# Substitutions in a minibinder against a restriction-modification specificity protein

The surface covered by the starting binder was a largely helical stretch near the target's C-terminus, with a tryptophan and several leucines at one end and charged side chains toward the other. The target was a bacterial type I restriction-modification DNA specificity domain-containing protein, and the binder had 76 residues in three helices.

Target sequence: MTLQETVFGEAPPSHWEVTKVKHVLRLKKGNLNAGMVEKNLLSLSYGRIVRRDIESSEGLVPESYEGYQIVEPGDIVLRLTDLQNDKKSLRQGLVTERGIITSAYDAVTCRQSDIPEYWYYFLYALDLCKYYYSLGSGVRQSISFADFPNDWISVPPRNEQQSITERIRTGIDECDALISIVGGNRAAQVAMPDSLLHSLWVRKASTVVEEIGGRQPDTKEAFTTGTDGDARQ

Starting binder: MSKGMSFEDAVKELFRDLKEAYLKILDAMADPGASVEAAIEAFDKVVESGLREIYEMFGLERTKRAVEILTKILKQ

In silico complex, binder last:
Amino acid sequence: MTLQETVFGEAPPSHWEVTKVKHVLRLKKGNLNAGMVEKNLLSLSYGRIVRRDIESSEGLVPESYEGYQIVEPGDIVLRLTDLQNDKKSLRQGLVTERGIITSAYDAVTCRQSDIPEYWYYFLYALDLCKYYYSLGSGVRQSISFADFPNDWISVPPRNEQQSITERIRTGIDECDALISIVGGNRAAQVAMPDSLLHSLWVRKASTVVEEIGGRQPDTKEAFTTGTDGDARQ
Amino acid sequence: MSKGMSFEDAVKELFRDLKEAYLKILDAMADPGASVEAAIEAFDKVVESGLREIYEMFGLERTKRAVEILTKILKQ
């Protein structure tokens, strides 16, 4: 079964290519910043790659940035460390400019025929469904990208990758346009695609219900028990 | 959330609050100077406080029902 089926619970279109993760996303190797050839310091913050001041003494500063890896536009960075202590981080970032980032993260590339931003959103969806946390066990666990390259996935053709990506991006742009029209940083009354909001909700709501009333049974049994709600539909 | 509020009204209020918190995540994603982390934490607090209020007012079974209703609505 593909990750779309096992993690998202959706049957992908039959015309999408079924293949293994290792055939479409590859771990980038061996590009360390020896000799300080690159100084554009990057960091991953909740699903975004941001610039950091390499001259700053604030926070955790390494002994040398020569041990950092060089990343290029289109690379996707994955933070797969500290899974037991940090279940709130968004663990992927799309690289949009050349720079350096800690070698503790995995940098992956997609096929030349693919859209990197599509794969960023795919990994984002896996993260929202807590997929990475299902792969590990034990305290302070770290995993590697090598732990799931044999998983099956369905891959849209490039034109559909582009359409999916543009739909997601257009939702963000419509939000910015409304801000311009109404003259506030508010708001963005234009919705993102429903799958992101739904995933954010399901992730947190299930945790809260489990904390309030104990362990939640499987979803089918809970749905069946809730039949008294028919009058609301 | 007031004590006299119906279950349906409480679910509608939570839905509105969720959409509001989600729009702040979208704003943070579009703003290079904003913290997406803080916006997601704020969304999580809205979920937790809203569901705990429904639990306090209506009990566990109604809270589970609210989750079912909102999950179905948000899937659209």

All structures and effects were obtained by computation, not by experiment. Each design was compared with the working design, the best one so far. Substitutions always refer to the binder.

## Glu41Val/Asp44Leu/Arg52His

In helix 2, Asp44 and Arg52 formed salt bridges with target Arg203 and Glu211, while Glu41 had no stable contact. When these substitutions were introduced, predicted binding declined. The complex could not be modelled reliably; removing two complementary charges may have been responsible.

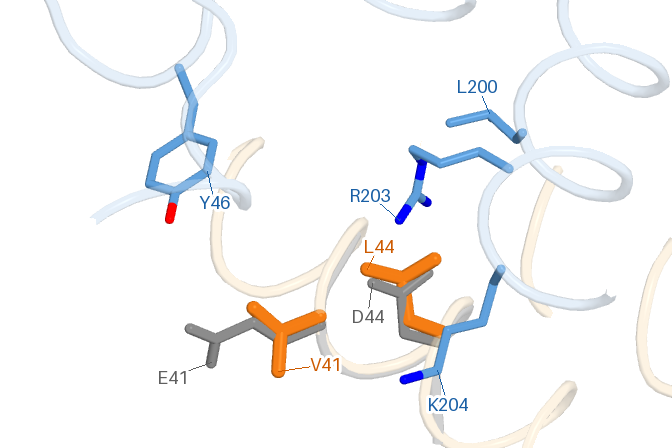
Asp44Leu and Glu41Val near target Leu200, Arg203 and Lys204, with old side chains gray, new ones orange and target residues blue. These views use one predicted model apiece and draw its polar contacts as dashes; the description keeps to bonds found in a majority of the models.

## Leu18Trp/Gln76Met

Leu18, in helix 1, rested against target Trp201, and the terminal Gln76 grazed target Asp194. With this pair, modelled binding dropped. No dependable placement emerged, perhaps because a bulky indole did not fit beside Trp201.

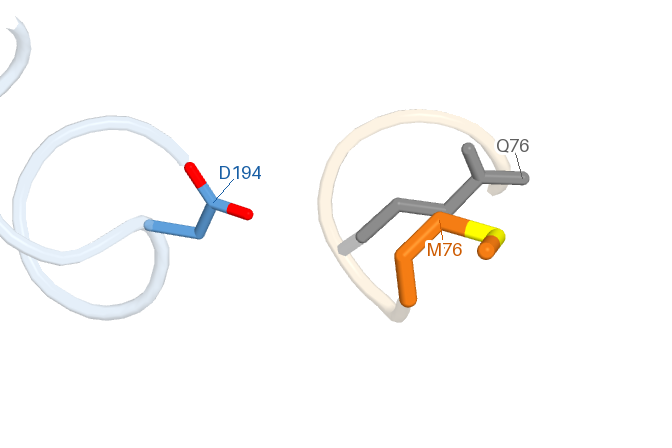
Gln76Met near target Asp194, overlaid on the earlier pose.

## Val11Thr/Tyr55Phe

Val11 had no lasting contact, while Tyr55, in helix 2, lay against target Ile212. Binding was predicted to be about equal, and the working design was retained. The binder shifted, but Phe55 still met Ile212, suggesting that the hydroxyl was dispensable.

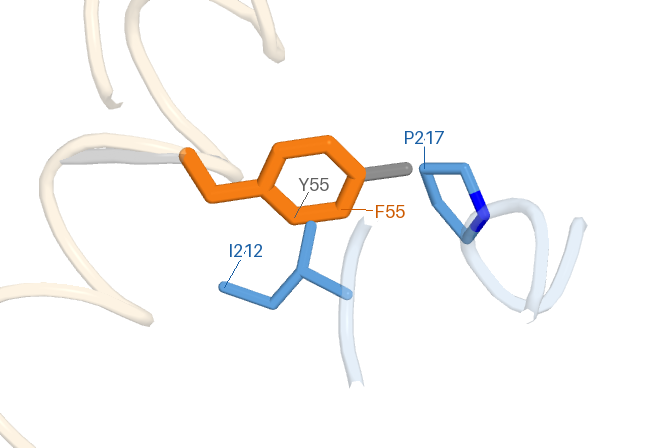
Tyr55Phe beside target Ile212 and Pro217.

## Ala34Val/Phe43Glu

Ala34 sat in a loop without stable contacts, whereas Phe43, in helix 2, nestled among target Leu197, Leu200 and Trp201. Expected binding went down. The binder's position became uncertain, plausibly because burying a carboxylate among nonpolar side chains is costly.

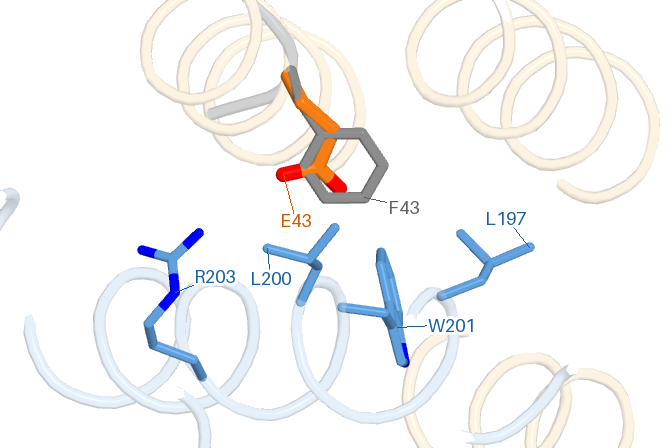
Phe43Glu overlaid on the earlier pose, with target Leu197, Leu200 and Trp201.

## Pro32Tyr/Leu74Ser

Loop residue Pro32 had no consistent partner, and Leu74, in helix 3, touched target Leu197, His198 and Trp201. On introducing the pair, computed binding weakened. No trustworthy complex resulted. Serine probably left the hydrophobic site underfilled, although losing proline could also have loosened the loop.

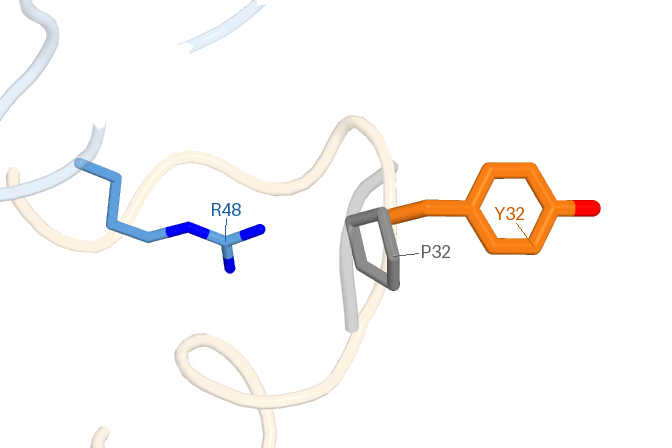
Pro32Tyr overlaid on the earlier pose, near target Arg48.

## Asp27Ile/Leu70Thr

Asp27, in helix 1, made no regular contact, and Leu70, in helix 3, leaned on target Trp201. Binding rose, according to the model, and this became the working design.

Thr70 kept the Trp201 contact, and Ile27 still lacked a partner. However, the binder moved, bringing its Met29, Ile40 and Ile73 against target Gly171, Leu200 and Lys88, respectively. The benefit may have been indirect, and neither substitution could be credited alone.

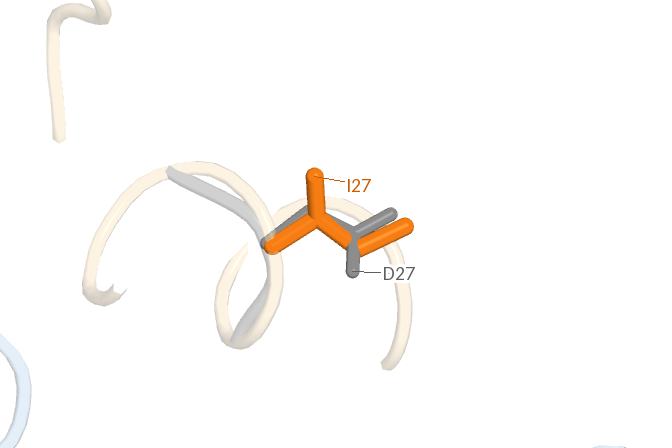
Asp27Ile, with no target residue close enough to be drawn.

## Leu26Trp/Thr70Leu

Leu26, in helix 1, now only brushed target Leu128 and Ile168, while Thr70 touched Trp201. This design was predicted to bind less well than the working design. Trp26 reached target Tyr121, Tyr124, Leu128 and Ile168, and the restored Leu70 met Trp201, but the binder shifted and Ile40 left target Leu200. Extra contacts evidently did not guarantee a better overall fit.

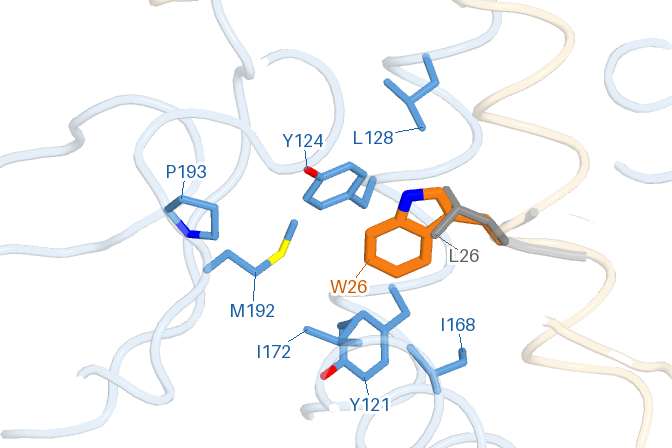
Leu26Trp among target Tyr121, Tyr124, Leu128 and Ile168.

## Leu26Trp/Gly33Ser

The lightly engaged Leu26 was replaced again, this time with Gly33, a loop residue lacking stable contacts. Predicted binding went down. Trp26 met target Tyr121, Tyr124 and Ile168, Ser33 found no partner, and Ile40 again lost Leu200 as the binder moved. The repeated result suggested that tryptophan was poorly accommodated in this background.

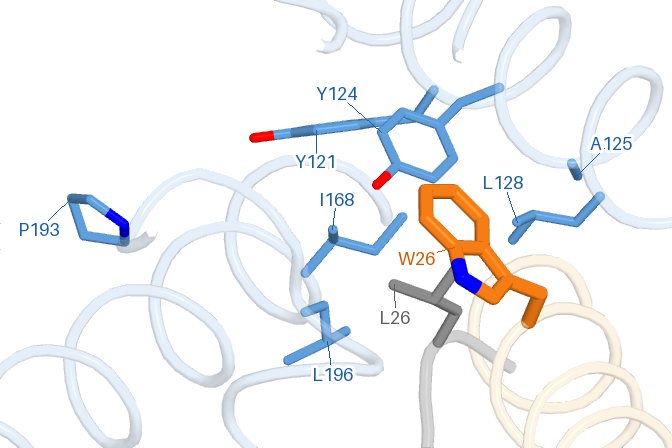
Leu26Trp beside target Tyr121, Tyr124 and Ile168.

## Tyr55Met/Glu56Asp

Tyr55 contacted target Ile212 and Asp218, while its neighbor Glu56 had no steady partner. When both were replaced, modelled binding declined, and no reliable arrangement was found. Since phenylalanine had been tolerated, position 55 may need a ring, though aspartate could also have destabilized the helix.

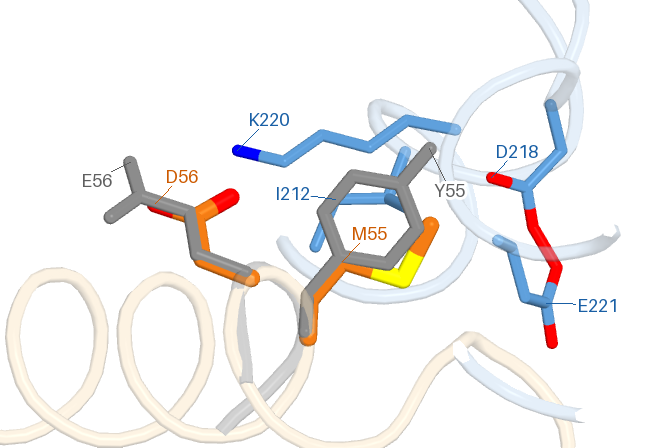
Tyr55Met/Glu56Asp overlaid on the earlier pose, near target Ile212 and Asp218.

## Ala30Met/Asp31Asn

At the end of helix 1, Ala30 skimmed target Ile164 and Arg167, and Asp31 also grazed Arg167. Binding held steady in the model, so the pair was not adopted. Met30 settled against target Ile164 and Ile168, and Asn31 brushed target Pro13, but the binder shifted and Ile73 lost target Lys88. Gains and losses may have cancelled.

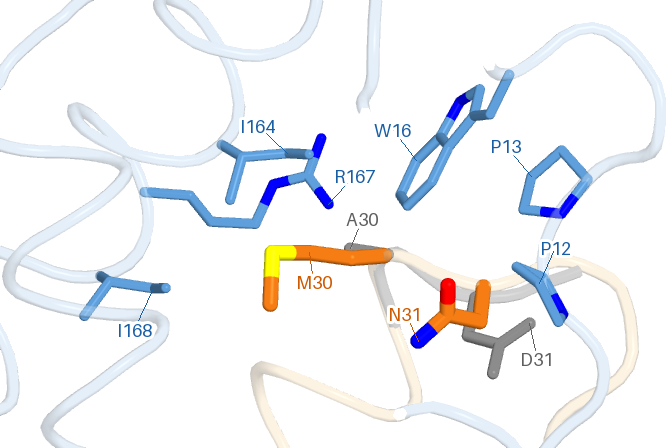
Ala30Met/Asp31Asn near target Pro13, Ile164, Arg167 and Ile168.

## Leu26Trp/Ala30Met/Asp31Asn

In the working design, all three original residues made only glancing contacts, around target Leu128, Ile164, Arg167 and Ile168. Their combined replacement was predicted to bind far better and became the working design.

The binder repositioned. Trp26 lay against target Tyr121, Tyr124, Leu128, Ile168 and Pro193, and Met30 moved onto target Tyr118, Tyr121 and Phe122. Asn31 lightly touched target Glu10, Pro13 and Arg167, while Ile27 and Pro32 gained target Phe8 and Trp16. The contacts that Met29, Ile40 and Ile73 had gained earlier disappeared.

Only Trp26 distinguished this design from the preceding one, yet it had featured in two designs with weaker predicted binding. The substitutions therefore seemed to cooperate, perhaps because indole and flexible methionine together supported a pose that filled this aromatic patch.

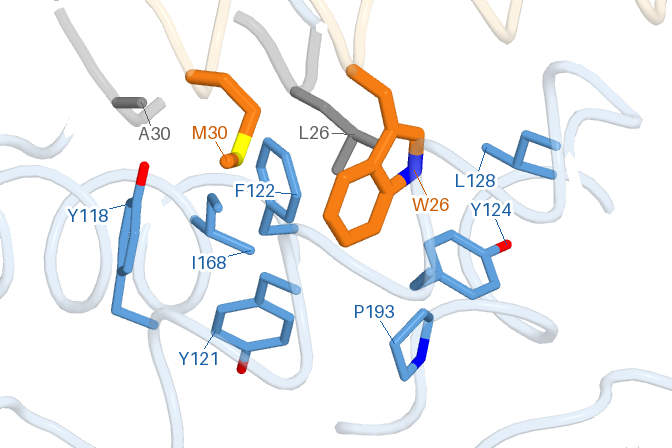
Leu26Trp and Ala30Met against target Tyr118, Tyr121, Phe122 and Tyr124.

## Val36Ser/Thr71Asp

Val36, in helix 2, grazed target Arg167, and Thr71, in helix 3, hydrogen-bonded to target Trp201. With these substitutions, expected binding fell. Ser36 still grazed Arg167, but Asp71 bonded to target His198 instead, and Val67 lost target Ala205. A neutral partner probably suited the tryptophan's surroundings better than a charged one.

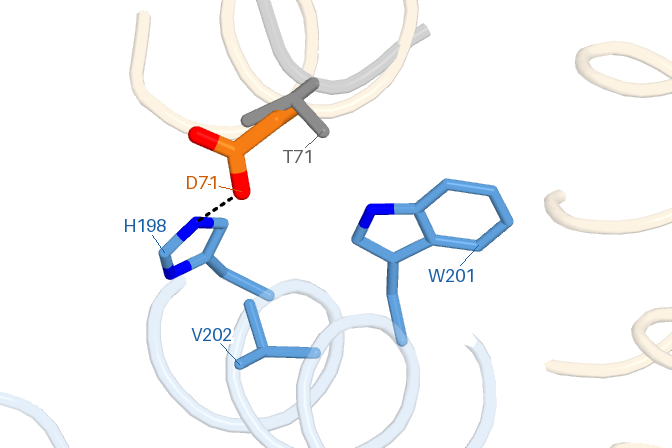
Thr71Asp near target His198 and Trp201.

## Leu18Ala/Ala28Gln/Met30Ile

Leu18 touched target Trp201, Ala28 skimmed Arg167, and Met30 occupied the aromatic patch. Once all three were changed, computed binding declined. Gln28 hydrogen-bonded to target Glu10, and Ile30 kept the aromatic contacts while adding target Phe8, but Ala18 no longer reached Trp201. That loss was a plausible cause: with the earlier tryptophan result, it suggested that position 18 needed a medium-sized side chain.

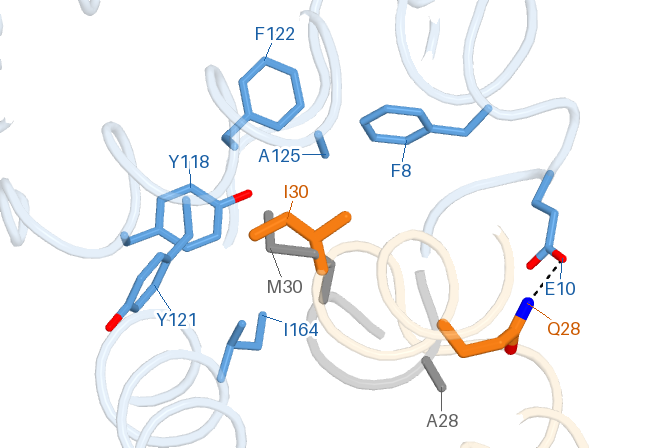
Met30Ile and Ala28Gln near target Phe8, Glu10, Tyr118, Tyr121 and Phe122.

## Lys19Ile/Asp44Gly/Glu48Arg

Lys19 sat near the like-charged target Lys130. Asp44 and Glu48 formed salt bridges with target Arg203 and Lys204, although Glu48 also lay close to target Glu211. Modelled binding dropped sharply.

Ile19 brushed target Leu197, Gly44 barely reached Lys204, and Arg48 paired with Glu211 while keeping contact with target Val208. Relieving repulsion and forming a new bridge apparently did not compensate for the two lost, and glycine may also have weakened helix 2.

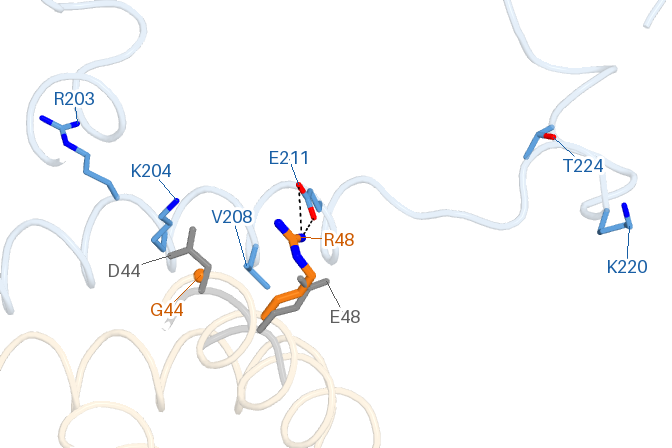
Glu48Arg and Asp44Gly near target Arg203, Lys204 and Glu211.

## Leu23Lys/Ile25Leu

In helix 1, Leu23 rested on target Leu128 and Cys129, and Ile25 grazed target Leu200. This design was predicted to bind better, and both substitutions were kept. Lys23 and Leu25 had the same partners as before, lysine presumably using its aliphatic stem, so the contacts did not explain the gain.

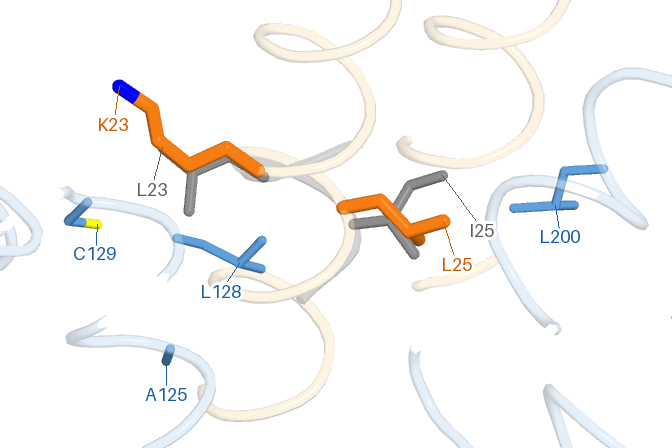
Leu23Lys/Ile25Leu beside target Leu128, Cys129 and Leu200.

## The resulting binder

The best design carried Leu23Lys/Ile25Leu/Leu26Trp/Asp27Ile/Ala30Met/Asp31Asn/Leu70Thr. It was modelled with confidence and predicted to bind far better than the starting binder.

Final sequence: MSKGMSFEDAVKELFRDLKEAYKKLWIAMMNPGASVEAAIEAFDKVVESGLREIYEMFGLERTKRAVEITTKILKQ

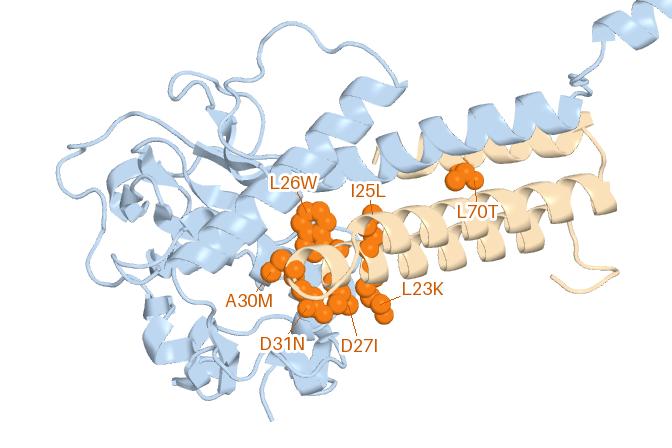
The final complex, with the target pale blue, the binder pale orange and substituted side chains as orange spheres.

## What the predictions favored

The predictions favored a hydrophobic collar around target Trp201, including binder Leu14, Leu18, Phe43, Val47, Leu51 and Leu74, with neutral Thr71 supplying a hydrogen bond. Farther along, they favored acidic residues at binder positions 44 and 48, arginine at 52 and an aromatic ring at 55.

On the patch around target Tyr121, they favored Trp26 together with Met30 and Asn31. In the final model, Trp26 also hydrogen-bonded to the backbone of Tyr121, Asn31 to target Glu10, and binder Tyr22 to target Tyr124.

The changes to avoid, each tested only alongside others, were charged or small polar residues at 43, 71 and 74, a much larger or smaller residue at 18, loss of the helix 2 salt bridges, and Trp26 without its accompanying substitutions.